Designing a minibinder against a GYD domain-containing protein

The target is a GYD domain-containing protein from a Chloroflexota bacterium.

Target sequence: MATYIMLLKWTQQGVRAVTEAPDRIKQNRATADQMGIRSVGIWVTMGEYDLAAVFDAPDDQTMAAFALAVARRENSTSQTMRAFSEDEFVQIASGLPKDAGG

Starting binder sequence: SNNPVKKETVTFEFEGRTFDANVASVLIGKKYDISARFVLNGKIYYVFIIEDKDDPDNADLDVFQGTKDAIEAAKALLEVLKKQQ

Co-folded model of the target and the binder:
């Protein structure tokens, strides 16, 4: 399982029917569940983005497929970031080569 | 709006075999938004369908990483779903 952060903006279509957004979010959560993606948290936000969410997904391809499934409905666009916990980043950093000759 | 997501197991036939699909669907505006999962030949396939309530014969169907057989199986599932509406 890997962690992803999704930042999402409504399209014009999505905002015109924003009263349907609770139903869209519920269906997207159900889709994630079917795909083995755990919805860690979902927030409707103010500012540059309209929704932020954190997911645990089995792999990049599954998360990409889910992001496309959401986007194909044309109510939103998104950016998805592969995220690493503090502990995961410690492991990544510890694997970097040291400078030769110091 | 606050339409509930309907989760169900839908049985369909493809090439003389019976399959079960896990289906999640909700009516959003005038469109049924459907996501489904089934297994064909040991592989999991995800199916996404947008069906216009007023024009059900022009449903949008997509199968992620679909083979020819998986796409045809998903079409058989779609025909069962249309009869349930």
């Amino acid at each position: 399982m890997a962690t992803y952060i999704m930042l999402l903006k409504w399209t014009q279509q999505g905002v015109r029917a924003v009263t349907e957004a609770p139903d869209r979010i519920k269906q997207n959560r159900a889709t994630a569940d079917q795909m083995g993606i755990r919805s860690v948290g979902i927030w409707v936000t103010m500012g540059e983005y309209d929704l932020a969410a954190v997911f645990d997904a089995p792999d990049d391809q599954t998360m990409a497929a889910f992001a496309l499934a959401v986007a194909r409905r044309e109510n939103s666009t998104s950016q998805t970031m592969r995220a690493f916990s503090e502990d995961e980043f410690v492991q990544i950093a510890s694997g970097l080569p040291k400078d030769a000759g110091g | 709006s606050n339409n509930p997501v309907k989760k169900e197991t839908v049985t369909f036939e493809f090439e003389g075999r019976t399959f079960d699909a896990n289906v999640a669907s909700v009516l959003i505006g005038k469109k049924y938004d459907i996501s489904a999962r089934f297994v064909l030949n040991g592989k999991i396939y995800y199916v996404f369908i947008i069906e216009d309530k007023d024009d059900p014969d022009n449903a949008d169907l997509d199968v992620f990483q679909g083979t020819k057989d998986a796409i045809e199986a998903a079409k058989a599932l779609l025909e069962v779903l249309k009869k349930q509406q």

All structures and binding effects described here are computed by a model, not measured.

Round 1. Asn22Thr and Val26Asp alter the binder's second strand, where Asn22 makes a backbone hydrogen bond with target Gln34 and Val26 rests against target Gln27. The variant is predicted to be a far poorer binder than the starting design. It finds no reliable placement, perhaps because a charge is costly at a packed position, though either edit could be responsible.

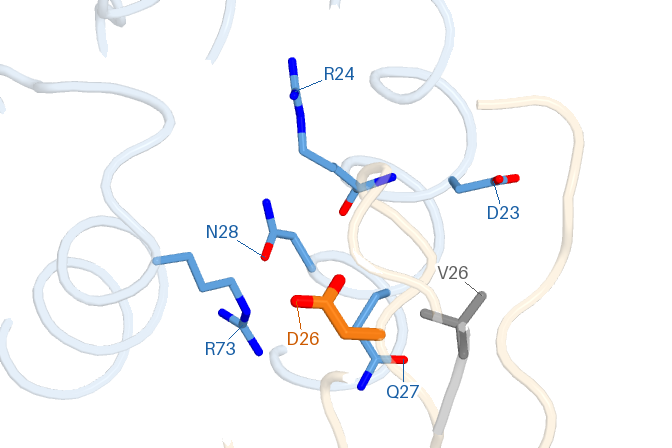
Val26Asp overlaid on the earlier pose near target Asp23 and Gln27, with the old side chain gray, the new one orange and target residues blue. The close-ups each come from a single predicted structure, whose polar contacts are dashed; a bond that most other predictions lack is treated as absent in the text.

Round 2. Val26Thr and Tyr46Ile replace binder residues that lie against target Gln27 and Met35, respectively. Prediction places the pair far above the starting design, and it becomes the current lead. Thr26 keeps the packing, reaches target Asp23 and hydrogen-bonds to Gln27, while Ile46 stays on Met35, joined by binder Phe64. Threonine plausibly suits a polar neighbor by adding a hydroxyl to a valine-like shape, but the edits are not tested apart.

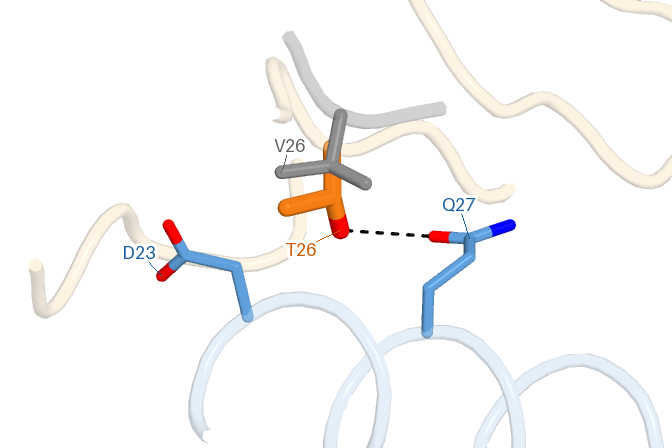
Val26Thr beside target Asp23 and Gln27.

Round 3. Leu27Arg replaces a residue that grazes target Asp23, and Ile28Leu one seated against target Glu20, Asp23 and Arg24. The edits leave the modelled hold much looser than the current lead's. Leu28 keeps those three neighbors, Arg27 finds no lasting partner, and binder Asn2 loses its hydrogen bonds to target Asp23 and Lys26. The altered strand may disturb the binder's N-terminal loop.

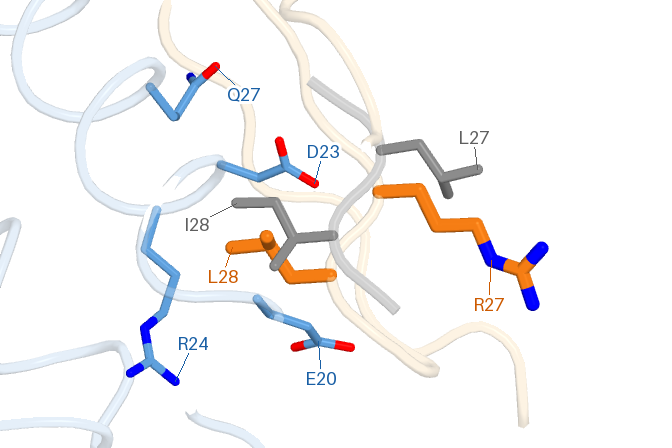
Ile28Leu and Leu27Arg with target Glu20, Asp23 and Arg24.

Round 4. Ile28Lys comes with Gly29Asn and Ser35His. Binder Ile28 covers target Glu20, Asp23 and Arg24, Gly29 skims Glu20, and Ser35 hydrogen-bonds with target Thr31 and Gln34. Carrying these edits, the binder is expected to attach far less firmly. No dependable complex emerges, possibly because larger side chains crowd sites that held glycine and serine.

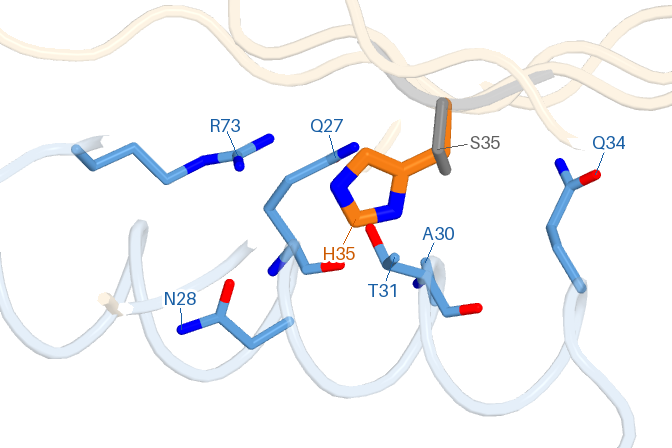
Ser35His overlaid on the earlier pose near target Thr31 and Gln34.

Round 5. Val5Glu changes a loop residue lying against target Lys26, and Ile28Leu again alters the contact with target Glu20, Asp23 and Arg24. With both in place, predicted binding falls sharply. The model settles on no clear arrangement. Glutamate could in principle pair with lysine, but valine's contact with that side chain may matter more, or Leu28 may be at fault.

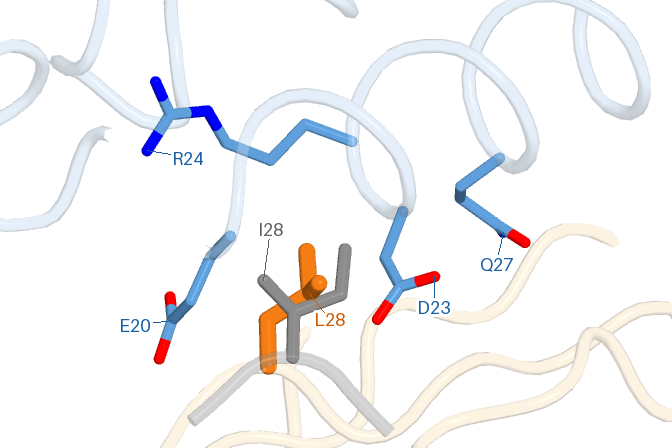
Ile28Leu with target Glu20, Asp23, Arg24 and Gln27.

Round 6. Ile28Arg, Ile46His and Phe64Thr replace three hydrophobic binder residues: the first on target Glu20, Asp23 and Arg24, the second on Met35, and the third on Met35 and Ala65. So modified, the binder drops steeply in computed affinity. Its placement is uncertain, which suggests that polar groups substitute poorly for this nonpolar packing.

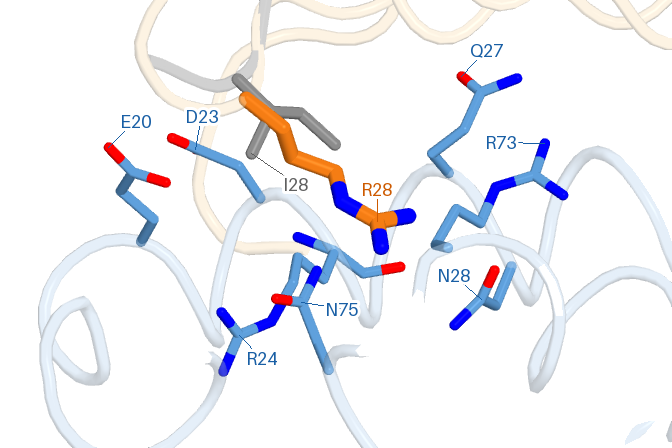
Ile28Arg overlaid on the earlier pose near target Glu20, Asp23 and Arg24.

Round 7. Asn22Ser, Ser35Gln and Arg37Leu change three binder residues that contact target Gln34, with Ser35 also bonding to target Thr31. The result is predicted to be a much poorer binder than the current lead. No well-defined complex forms, perhaps because several contacts around Gln34 are disrupted at once.

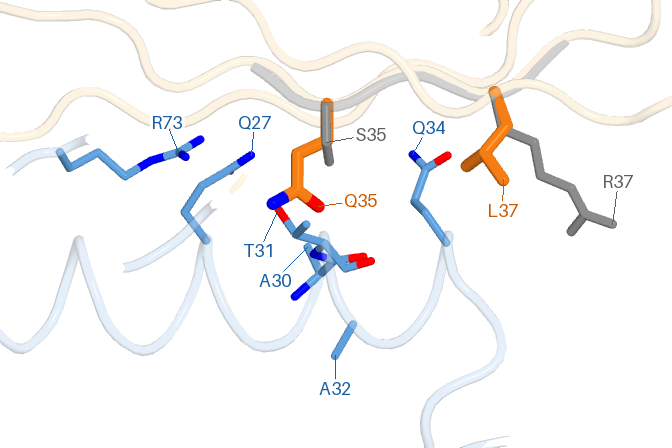
Ser35Gln and Arg37Leu overlaid on the earlier pose near target Thr31 and Gln34.

Round 8. Val23Phe enlarges a residue at the edge of target Gln34, and Ile28Val shortens the one on target Glu20, Asp23 and Arg24. The calculation puts this variant below the current lead. Both positions keep their neighbors, but binder Asn2 loses its backbone hydrogen bond with Asp23. Valine may fill the site less fully, although Phe23 could also contribute.

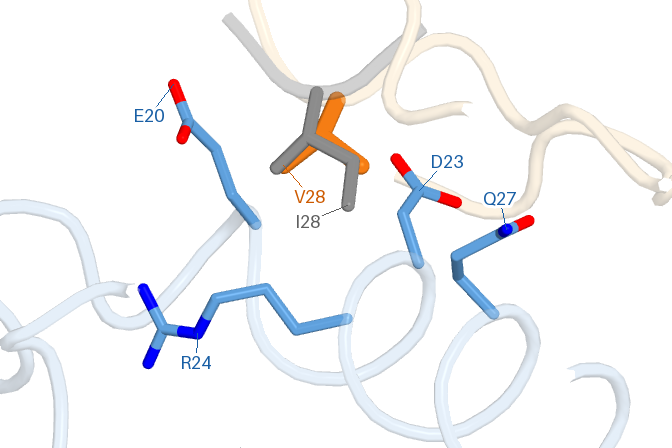
Ile28Val against target Glu20, Asp23 and Arg24.

Round 9. Ile34Val trims a residue that brushes target Gln27 and Arg73, while Asp62Ala replaces the salt-bridge partner of target Arg72. The predicted grip is left far looser. Val34 remains peripheral, Ala62 hardly reaches Arg72, and binder Asn2 loses its bond with target Asp23. An uncompensated loss of the charge pair is one possible cause, and altered strand packing is another.

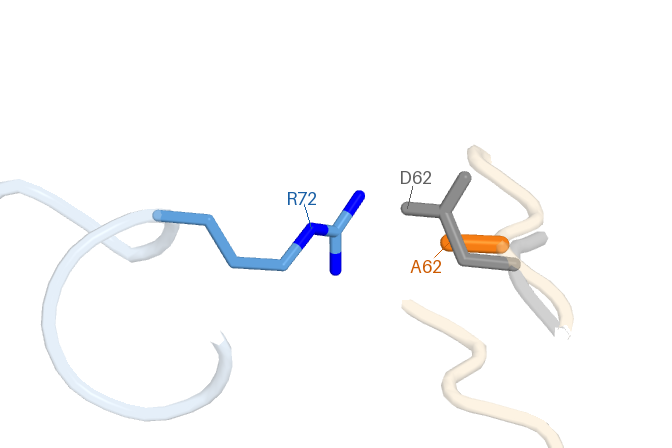
Asp62Ala near target Arg72.

Round 10. Phe14His changes a residue with no lasting target contact, and Ile50Trp one that leans on target Arg73. With these edits the binder is expected to attach more firmly, and it becomes the current lead. His14 stays off the interface and Trp50 lies against Arg73, though binder Asn2 and Thr26 each lose a contact with target Asp23. A broad aromatic ring suits arginine's flat charged group, making Trp50 the likelier, but unproven, contributor.

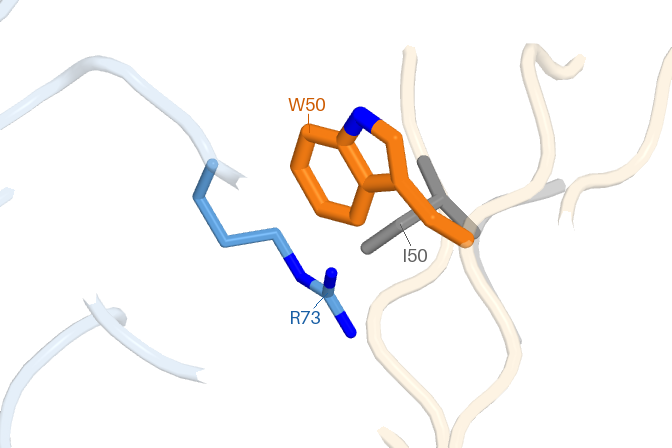
Ile50Trp against target Arg73.

Round 11. The edits are Lys7Leu, Glu51Met and Gln65Leu. In the binder, Lys7 just reaches target Ala30 and Asp33, Glu51 has no regular target partner, and Gln65 hydrogen-bonds to target Gln61. With all three in place, predicted binding stays about level, and the current lead is kept. Leu7 and Met51 make no stable contact, while Leu65 trades the hydrogen bond for packing against Gln61.

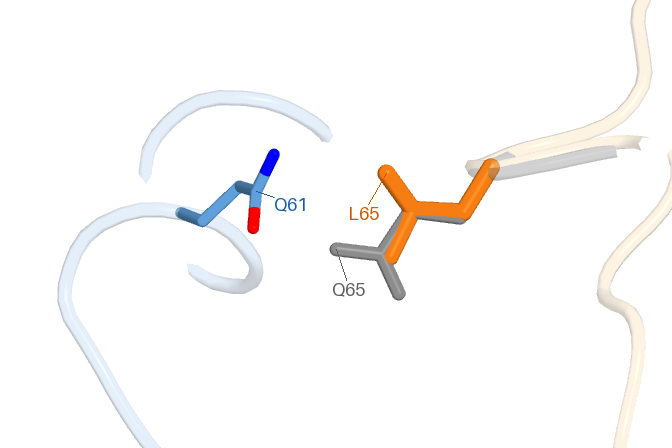
Gln65Leu beside target Gln61.

Round 12. Lys7Leu and Gln65Leu return without Glu51Met, again replacing the light contact with target Ala30 and Asp33 and the bond to target Gln61. Thus modified, the binder falls in computed affinity below the current lead. Leu65 again rests on Gln61, and binder Ser35 and Ala36 gain hydrogen bonds with target Gln34. Comparison with round 11 suggests that Met51 offsets a cost of this pair, but the contacts do not explain how.

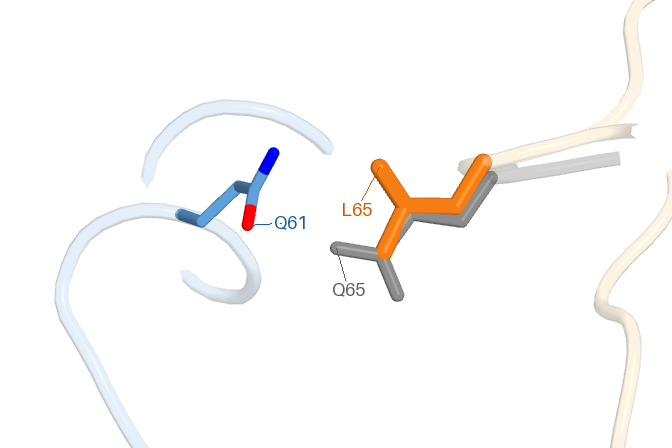
Gln65Leu and its target neighbor Gln61.

Round 13. Ser1His replaces a residue hydrogen-bonded to target Thr19 and Asp23, and Ile28His the one covering target Glu20, Asp23 and Arg24. This is predicted to make a far poorer binder. His1 loses both bonds, His28 no longer packs against Glu20, and binder Asn2 releases target Lys26. The rings probably fit poorly here, despite a new backbone bond between binder Gly29 and Glu20.

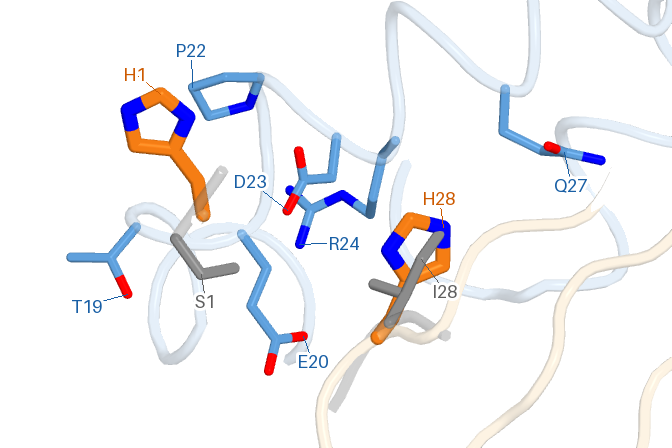
Ile28His and Ser1His with target Thr19, Glu20, Asp23 and Arg24.

Round 14. The edits are Asn3Arg, Glu15Lys and Asp62Ser. In the binder, Asn3 makes backbone hydrogen bonds with target Asp23 and Lys26, Glu15 has no stable contact, and Asp62 pairs with target Arg72. Prediction ranks the variant above the current lead, which it replaces. Arg3 keeps the Asp23 contacts, binder Asn2 regains its bond there, and Val5 reaches target Ala30. Neither Lys15 nor Ser62 engages the target, but binder Asp60 pairs with Arg72, which may make Asp62 dispensable here. All three edits make the binder more positive, possibly suiting the target's acidic residues.

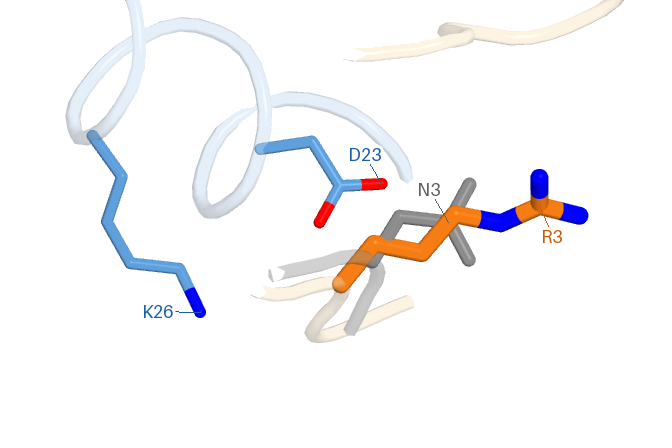
Asn3Arg with target Asp23 and Lys26.

Round 15. Arg3Ile and Val5Thr alter the binder's N-terminal loop, where Arg3 contacts target Asp23 and Val5 lies against target Lys26 and Ala30. The edits leave the modelled hold looser. Ile3 has no consistent partner, Thr5 only skims the surface, and binder Ser1 and Asn2 lose hydrogen bonds. The loop appears to loosen as a unit.

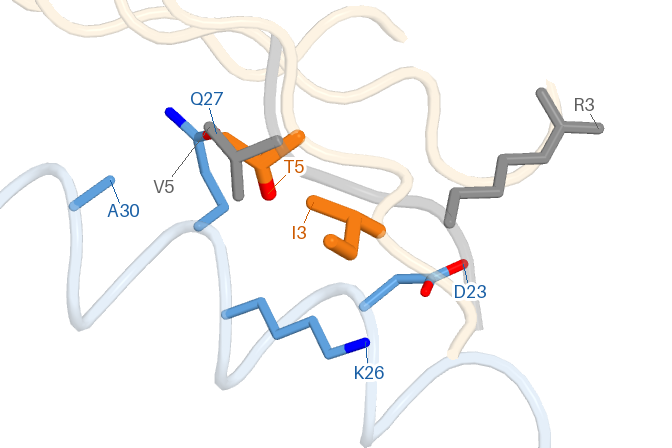
Val5Thr and Arg3Ile near target Asp23, Lys26 and Ala30.

Round 16. Gly29Ser, Ser35Ala and Phe48Ile come together. In the binder, Gly29 grazes target Glu20, Ser35 bonds with target Thr31 and Gln34, and Phe48 covers target Thr31, Met35 and Ala69. Carrying these edits, the binder is expected to attach far less firmly. No trustworthy placement results, plausibly because both a hydroxyl and an aromatic ring are removed from around Thr31.

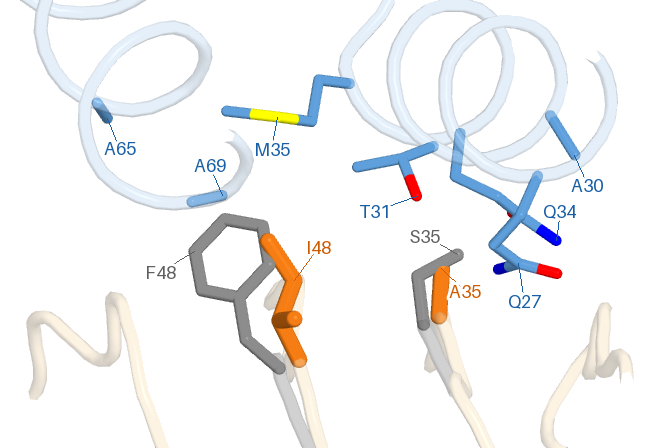
Phe48Ile and Ser35Ala overlaid on the earlier pose near target Thr31, Met35 and Ala69.

The best design overall comes from round 14 and is predicted to bind far better than the start. It carries Val26Thr, Tyr46Ile, Phe14His, Ile50Trp, Asn3Arg, Glu15Lys and Asp62Ser.

Final binder sequence: SNRPVKKETVTFEHKGRTFDANVASTLIGKKYDISARFVLNGKIYIVFIWEDKDDPDNADLSVFQGTKDAIEAAKALLEVLKKQQ

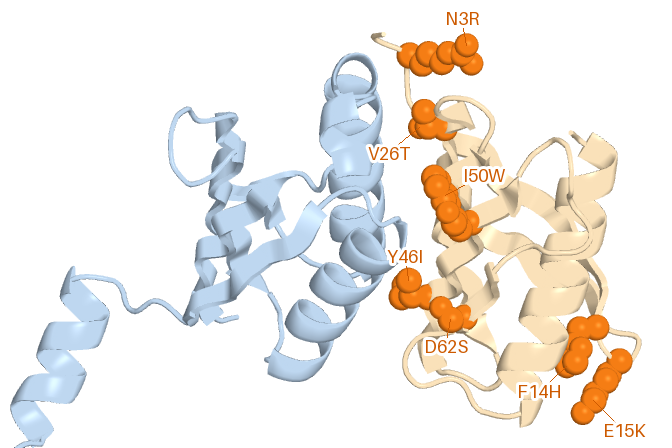
The final complex, with the target pale blue, the binder pale orange and side chains that differ from the start as orange spheres.

The predictions favor a binder that lays its strands across the target's helices. Its nonpolar contacts come from Ile46, Phe48 and Phe64 around target Met35, and from Ile28 on target Glu20, Asp23 and Arg24. Small hydroxyl side chains suit binder positions 26 and 35, facing target Gln27 and Thr31, while binder Asn22 and Arg37 bond with target Gln34, and Gln65 with target Gln61. Target Arg73 is met by binder Trp50 and Asp33, and target Arg72 by an acidic partner, here Asp60. The binder's N-terminal loop, with polar residues at positions 1 to 3 and valine at 5, holds the region around target Asp23 and Lys26.

The predictions disfavor every tested variant that replaces binder Ile28 or Ser35, as well as those with an acid at position 5 or 26, polar residues at 46 and 64, or no ring at 48. Because these edits all come in combinations, each caution is an inference about the individual position.